An aspartate on a helix, with hydrophobic residues beside it and a loop tyrosine nearby, marks this site on the target, a class A beta-lactamase catalytic domain-containing protein from Enterococcus. The binder is a nanobody, numbered sequentially along its chain. All structures, and all verdicts on whether a substitution helps or hurts binding, are computed rather than measured.

Target sequence: MGKDDLRVAIKPILENYQTTLEMGLWIGTPTECLVDYQSQKSFSAASISKLVLYAYYLEQINEEKIDPQQLIGVNAVDLTGGAGVIRLFPQKKGWTISELLTAMIAVSDNTATNVLLDLVGLPTLQAWIQEPEIQFERYMMRPIKDKENRLTPSAAAKLLLRCVKREEAALGFSPLNQQQFQEGLAGNFAETAQPACRIFNKTGRLDRIEHDVAYLQANETTIIIAAFSYDKTGSGQGISWLREIGQTVYQQYF

Starting nanobody: DVQLVESGGGLVQPGGSLRLSCVASGFTRGSYRMGWVRQAPGKGLEWVSDIYPLGGDAYADSVKGRFAISRDNAKNTLYLQMNRLKPEDTAVYYCARHSGITGAGDLGDIDIAGQGTQVTVSS

The predicted pose of the binder on its target:
């Protein structure tokens, strides 16, 4: 299976959705780009931005600058709407950094994200970001005029690869491989493909936004997919597009 | 009781240095974003610096490179080292604890501040 076969299979999918979706797509291995379709285009990141904060924490933990077992109190003012489960357990006295990172990644918990962000500070995270394709400008569920968390598909793919390679050493397990939201890229195969094909992913969803970034691995084969969409017409077709892309990659390589 | 007590202010000539201290009591050290704000005579509150529980520090542009915030968790004490002081730095300096998850420079989530310590920069 060469990259030309994948490009031929992907092209009609992109054409079928181009009137309803603005799309960005990067598909590759850890060492090679196989498909690049507007992979440098900046999108509102939605929850994909959580990979930026996750990458920061994984680095600090692996450098022994942050203790993943440190217990953090979650105050009532920290509770954040949207995705997550932490706000449902107000009686729990504290959460370890490892637990907060797991909730942020596996269930896209906005309370965990904002607590983790405030522990290190937005200016600290911004100074750490060296990639011009990554902007982290605000907290979850706190919109600011003219400021948005933004990523490109290519930057998201690199972030996911970095996180997959580092999370086990830092945490002793893989929150990305424990992802609860697998209805996008892996939506047509996750149940039947696992455990033989290991799936590591992070989704991002907001109004008219469907993003998913996945790392798929079986035997000697590793494929990374970063698929971003903005729904120009309100069609609701973002999830169908993600599933077609993911299924095509799965059929070609797994 | 949660308290913040500032000290270390005084009169200093331009170009001089001061080190402010803020002793905290009644809450878990290192669990909150802490910072310094100041109020010049007849002016509103101005953000100076914040320090995060697990991260670095942030500074207003007017003090960046001259001021350094730090903390000693064992002593539950926050510090502001102020160097190359200017007359424009004359103000009452307050130590503040933040209760929210807003970014540095946001004064709206200060839930506790101290009584303040006067810094006067004059020849």
């Amino acid at each position: 299976m060469g990259k030309d076969d994948l490009r031929v299979a992907i092209k009609p999918i992109l054409e079928n959705y181009q009137t309803t979706l603005e799309m960005g797509l990067w598909i590759g291995t850890p060492t090679e780009c196989l498909v690049d379709y507007q992979s440098q285009k900046s999108f509102s990141a939605a929850s994909i931005s959580k990979l930026v904060l996750y990458a920061y924490y994984l680095e600090q933990i692996n450098e022994e600058k942050i203790d993943p077992q440190q217990l953090i109190g979650v105050n009532a003012v920290d509770l954040t709407g949207g995705a997550g489960v932490i706000r449902l357990f107000p009686q729990k006295k504290g959460w370890t950094i490892s637990e907060l990172l797991t909730a942020m990644i596996a269930v896209s918990d906005n309370t965990a994200t904002n607590v983790l962000l405030d522990l290190v500070g937005l200016p600290t995270l911004q100074a750490w970001i060296q990639e011009p394709e990554i902007q982290f400008e605000r907290y979850m569920m706190r919109p600011i005029k003219d400021k948005e968390n933004r990523l490109t598909p290519s930057a998201a793919a690199k972030l996911l690869l970095r996180c997959v390679k580092r999370e086990e050493a830092a945490l002793g397990f893989s929150p990305l491989n424990q992802q609860q939201f697998q209805e996008g890229l892996a939506g047509n195969f996750a149940e039947t493909a696992q455990p033989a094909c290991r799936i590591f992913n992070k989704t991002g969803r907001l109004d008219r936004i469907e993003h998913d970034v996945a790392y798929l691995q079986a035997n000697e084969t590793t494929i990374i997919i970063a698929a971003f969409s903005y729904d120009k017409t309100g069609s609701g077709q973002g999830i169908s597009w993600l599933r077609e892309i993911g299924q095509t990659v799965y059929q070609q390589y797994f | 009781d949660v308290q913040l007590v500032e000290s270390g202010g005084g009169l200093v000539q331009p170009g001089g240095s001061l080190r402010l201290s803020c002793v905290a009591s009644g809450f878990t050290r290192g669990s909150y974003r802490m910072g310094w704000v100041r109020q010049a005579p007849g002016k509103g509150l101005e953000w100076v610096s914040d320090i995060y529980p697990l991260g670095g520090d942030a500074y207003a542009d007017s003090v960046k490179g001259r001021f350094a915030i730090s903390r000693d968790n064992a002593k539950n004490t926050l510090y502001l080292q102020m160097n190359r002081l200017k007359p424009e730095d004359t103000a009452v300096y307050y130590c503040a604890r933040h209760s929210g998850i807003t970014g540095a420079g946001d004064l709206g989530d200060i839930d506790i501040a101290g009584q303040g310590t006067q810094v006067t920069v004059s020849s």

Each variant is made from the parent sequence, the best design so far. Substituted residues always belong to the nanobody, and their contact partners to the target.

What do Y32P, Y52H and G56A do together? Tyr32 grazes target Asn75, Tyr52 rests against Asp118, Val120 and Gly121, and the Gly56 backbone hydrogen-bonds to Thr124.

Prediction: The variant ranks lower. It cannot be placed reliably on the target, so contacts offer no explanation.

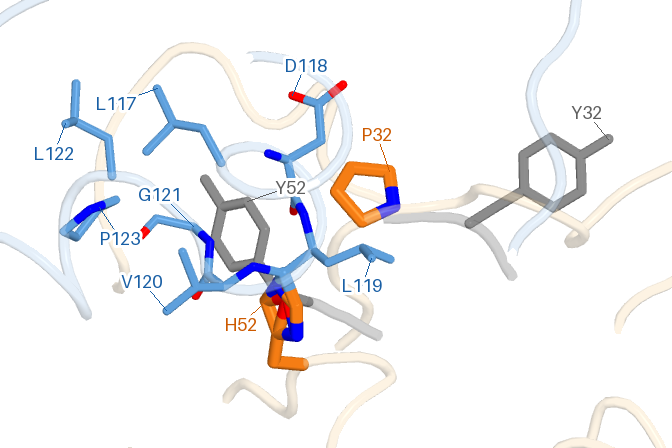
Y52H and Y32P near target Asp118, Val120 and Gly121, with old side chains gray, new ones orange and target residues blue. Only one of the repeated predictions is pictured each time, with dashes for its possible hydrogen bonds; only those that persist from model to model count as bonds in the text.

How do Y52W, S99G and A104S fare? Tyr52 covers the target patch around Val120, while Ser99 brushes Val77 and Asp78, and Ala104 brushes Pro123.

Prediction: The rank is essentially unchanged, and the parent sequence stays. Trp52 adds Pro123 to its contacts, Gly99 and Ser104 remain marginal, and nanobody Arg33 loses its salt bridge to Asp118. Gains and losses may cancel.

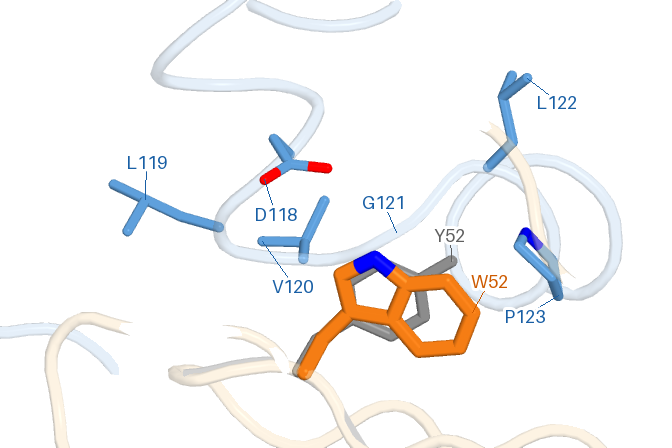
Y52W beside target Asp118, Val120 and Pro123.

What about P53T, where the proline lies against target Leu119?

Prediction: Computed binding is about the same, so proline stays. Thr53 keeps the contact and adds a backbone hydrogen bond to Leu119, perhaps offset by nanobody Tyr52 leaving Asp118.

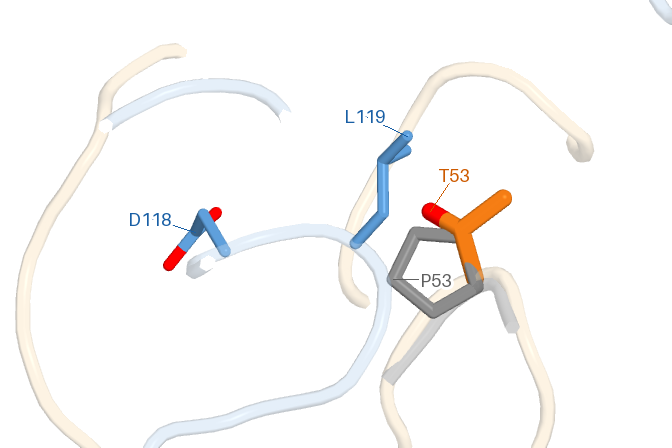
P53T beside target Asp118 and Leu119.

What follows from G103E, at a glycine that only skims target Tyr139?

Prediction: This variant ranks higher and becomes the parent sequence. Glu103 lightly touches Tyr139 and Ile144, and nanobody Ile101 gains contact with Arg142, although the Arg33 salt bridge disappears. A closer fit to this target loop may account for the gain.

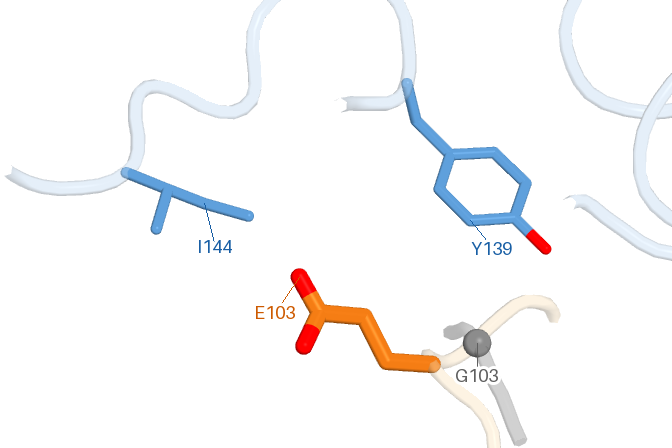
G103E near target Tyr139 and Ile144.

How do D57T and G100R compare? Asp57 lightly contacts target Pro123 and Thr124, as Gly100 does Val77, Asp78 and Asp118.

Prediction: The pair is computed to be favorable and is carried forward. Thr57 stays peripheral, and Arg100 sits near the like charge of target Arg142. The benefit may be indirect: nanobody Arg33 regains its salt bridge, and the Ile101 backbone hydrogen-bonds to Asp78. Neither substitution can be credited alone.

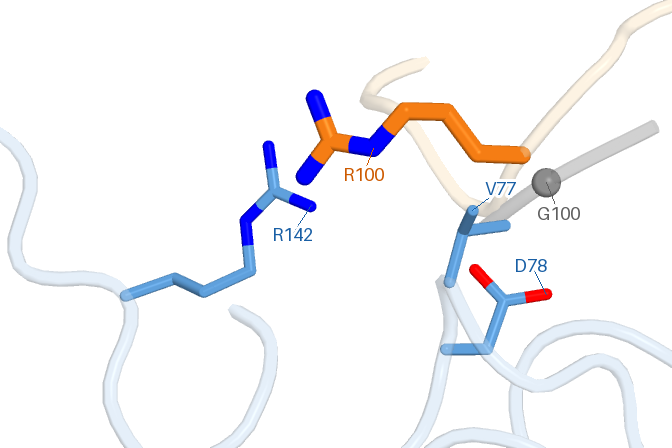
G100R near target Val77, Asp78 and Arg142.

What does L54I change? Leu54 nestles against target Ile66 and Leu119 and shares a backbone hydrogen bond with Leu119.

Prediction: Predicted binding is much weaker. Ile54 keeps the same partners, while nanobody Ile101 loses its bond to Asp78 and Thr102 gains one to Tyr139. These contacts hardly explain so large a drop, though branching next to the backbone may fit poorly here.

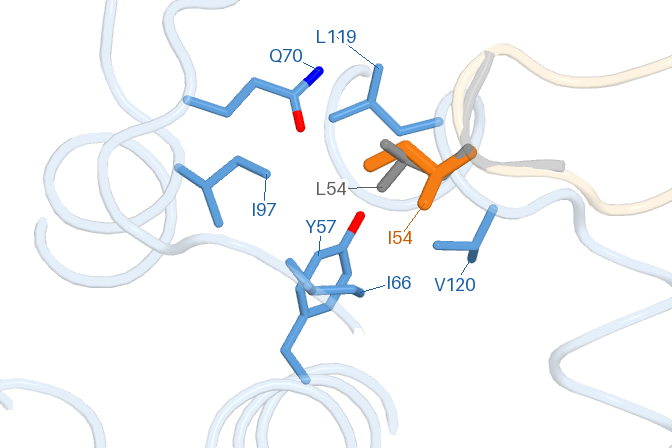
L54I beside target Ile66 and Leu119.

What happens with R33P, T57A and S99T? Arg33 forms a salt bridge with target Asp118, Thr57 grazes Pro123 and Thr124, and Ser99 grazes Val77.

Prediction: The variant ranks far lower. Pro33 touches Asp118 but cannot pair with its charge, Ala57 has no lasting contact, and Thr99 remains marginal. Nanobody Tyr32 gains a hydrogen bond to Asn75, but Tyr52 leaves Asp118 and Ile101 leaves Asp78. A looser hold on both aspartates plausibly contributes.

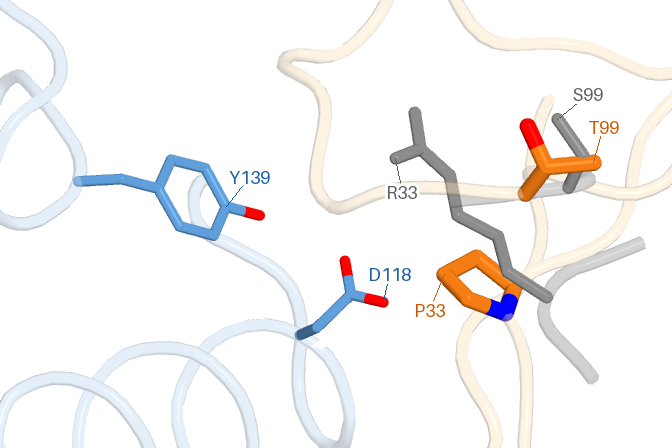
R33P and S99T with target Asp118 and Tyr139.

And R33K, G56N and R100F? Arg33 pairs with target Asp118, Gly56 skims Val120 and Thr124, and Arg100 lies near Arg142.

Prediction: The combination is computed to be strongly unfavorable. No dependable binding arrangement emerges, so the cause remains open.

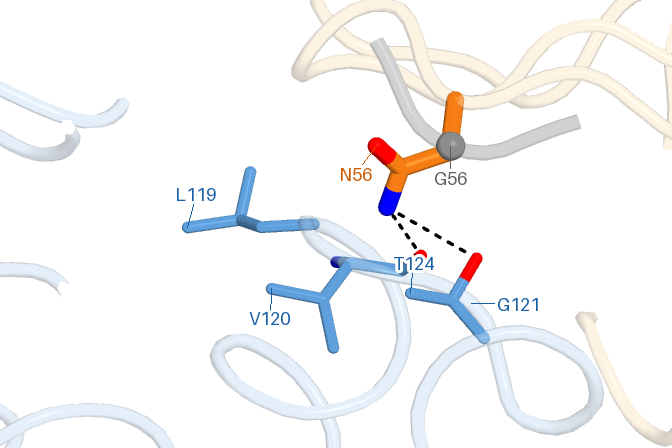
G56N near target Val120 and Thr124.

Where do A58P and E103K lead? In the parent sequence, Ala58 rests on target Pro123, and Glu103 now lies against Tyr139 and Ile144.

Prediction: Modelled binding is far weaker. Neither new residue holds a steady contact. Nanobody Arg33 and Tyr52 both lose Asp118, and Tyr52 also loses Pro123, although Gly56 gains a bond to Thr124. Proline's rigidity or a positive charge near the basic target loop could be responsible.

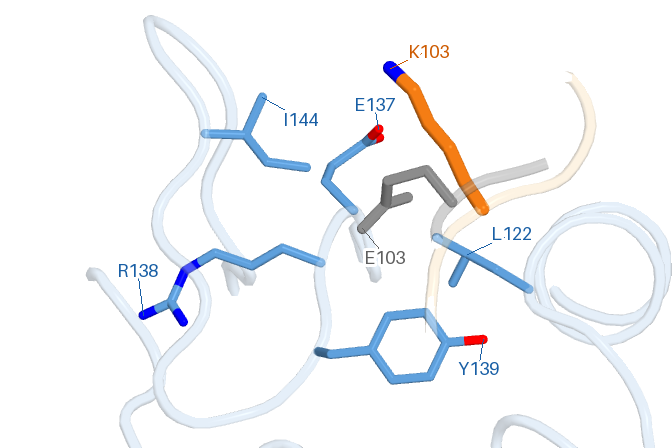
E103K near target Tyr139 and Ile144.

What is the effect of S99D with R100T? Ser99 brushes target Val77, and Arg100 neighbors Arg142.

Prediction: The variant ranks lower. Asp99 stays marginal and Thr100 settles against Val77. The like-charge pairing is gone, but so is the backbone bond from nanobody Ile101 to Asp78, which may matter more.

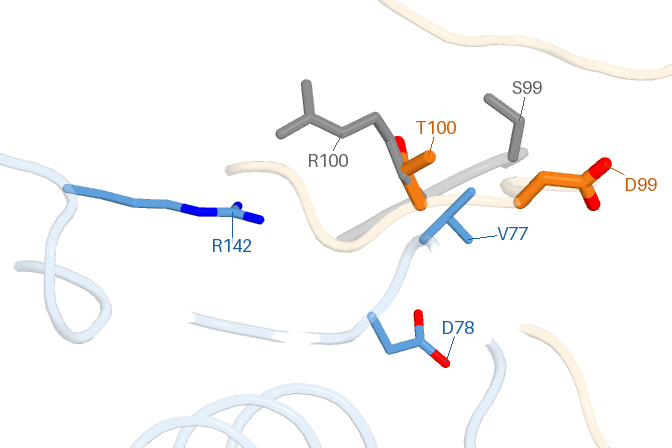
R100T and S99D near target Val77, Asp78 and Arg142.

How do R29L, R100G and I101Y perform? Arg29 has no stable partner, and Arg100 is near target Arg142. Ile101 contacts Asp78, Asn114, Val115, Asp118 and Tyr139, with backbone hydrogen bonds to Asp78 and Arg142.

Prediction: Predicted binding is stronger, and all three enter the parent sequence. Leu29 remains unengaged, and Gly100 just reaches Asp118. Tyr101 fits among Asp78, Asn114, Asp118, Tyr139 and Arg142, hydrogen-bonding to the Asp78 backbone and keeping the bond to Arg142. Nanobody Glu103 trades Tyr139 for a salt bridge with Lys147, and Tyr52 leaves Asp118. Aromatic packing and reduced repulsion are both plausible reasons, but this variant does not separate them.

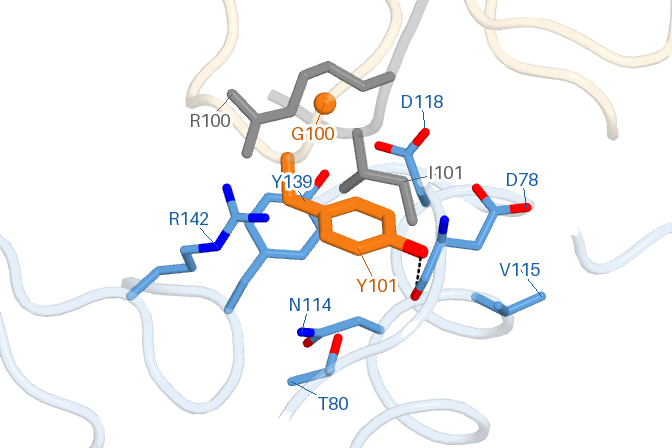
I101Y and R100G with target Asp78, Asn114, Tyr139 and Arg142.

What does S99W do, at a serine in faint contact with target Val77?

Prediction: It is computed to be unfavorable. Trp99 presses against Val77, and nanobody Tyr101 gains a hydrogen bond to Asp78, so the contacts do not explain the decline.

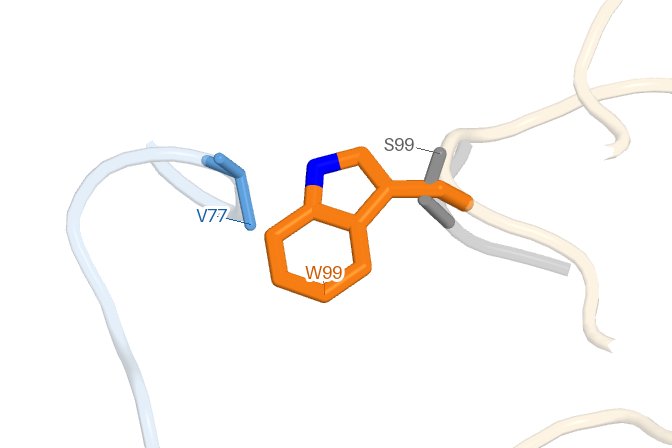
S99W beside target Val77.

What about G100R alone, now that Gly100 only grazes target Asp118?

Prediction: The variant ranks lower. Arg100 forms a salt bridge with Asp78, but nanobody Tyr101 exchanges its bond to the Asp78 backbone for others to Asp78 and Asp118, and Glu103 leaves Ile144. Arginine may disturb its neighbors here. The earlier gain with it came alongside D57T and with isoleucine at position 101.

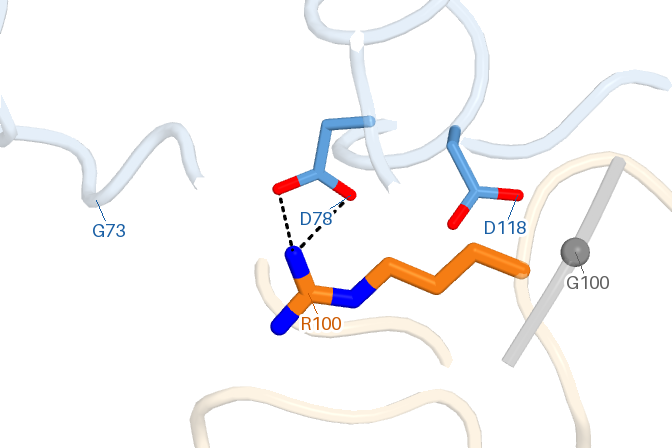
G100R near target Asp78 and Asp118.

How does L54I fare with G100Y? Leu54 contacts target Ile66 and Leu119, and Gly100 skims Asp118.

Prediction: Expected binding is much weaker, and no reliable complex is modelled. L54I was costly alone and may be again, while the share of Tyr100 is unknown.

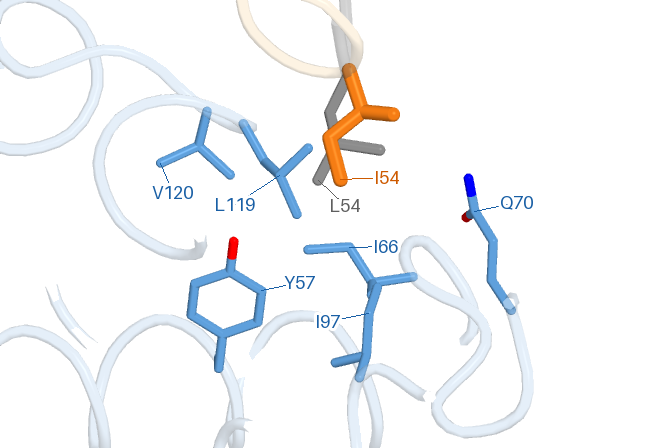
L54I near target Ile66, Leu119 and Val120.

What comes of G100R, T102S and E103P? Gly100 brushes target Asp118, Thr102 brushes Tyr139, and Glu103 lies on Ile144 while pairing with Lys147.

Prediction: The set ranks lower. Arg100 bridges to Asp78 and Asp118, Ser102 stays marginal, and Pro103 keeps Ile144 without the Lys147 salt bridge. Nanobody Tyr101 again swaps its bond to the Asp78 backbone for another to that residue. These losses may outweigh the new charge pairs.

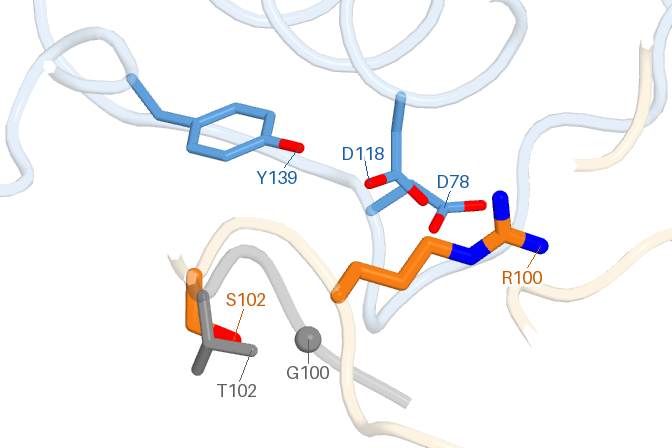
G100R and T102S near target Asp78, Asp118 and Tyr139.

What do Y101K and E103I bring? Tyr101 hydrogen-bonds to target Asp78 and Arg142 amid broad packing, and Glu103 engages Ile144 and Lys147.

Prediction: The variant ranks about level, and the parent sequence is retained. Lys101 touches Asn114 and Tyr139, and Ile103 touches Ile144 and Lys147. The contacts do not explain why losing those polar bonds costs so little.

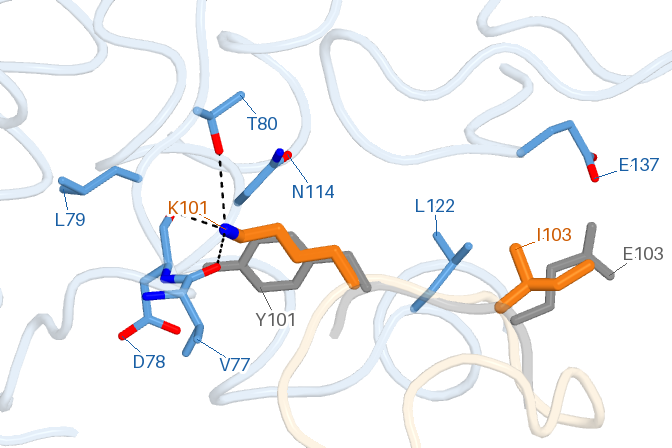
Y101K and E103I with target Asp78 and Asn114.

Which design ranks highest overall?

Prediction: The one carrying R29L, D57T, I101Y and G103E, which ranks far above the start and has a confidently modelled interface.

Its sequence: DVQLVESGGGLVQPGGSLRLSCVASGFTLGSYRMGWVRQAPGKGLEWVSDIYPLGGTAYADSVKGRFAISRDNAKNTLYLQMNRLKPEDTAVYYCARHSGYTEAGDLGDIDIAGQGTQVTVSS

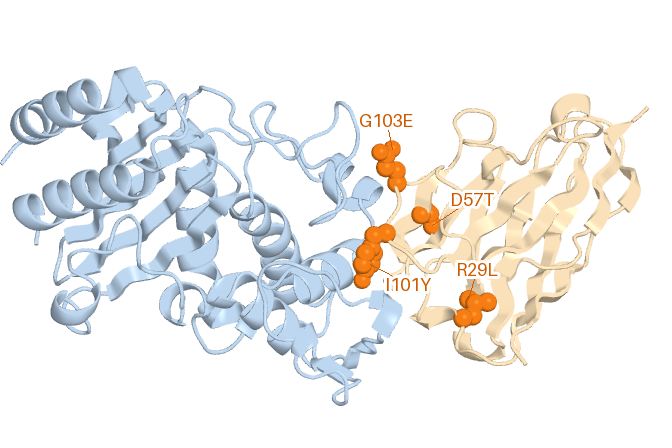
The final complex, with the target pale blue, the nanobody pale orange and side chains that differ from the start as orange spheres.

What does this target want from a binder?

The predictions favor two areas of contact. In one, nanobody Tyr52, Pro53, Leu54 and Ala58 cover the largely nonpolar target surface of Ile66, Leu119, Val120, Gly121 and Pro123. Leucine is strongly preferred to isoleucine at 54, whereas 53 accepts threonine and 52 appears to accept another large aromatic ring.

In the other, they favor nanobody Tyr101 between target Asp78 and Tyr139, with glycine before it and Glu103 reaching Ile144 and Lys147, although lysine at 101 with isoleucine at 103 does about as well.

They argue against tryptophan at 99 and against arginine at 100 next to Tyr101, even though both add contacts. Replacing nanobody Arg33, or introducing proline at 58 or lysine at 103, also looks risky, though that evidence comes only from combined substitutions.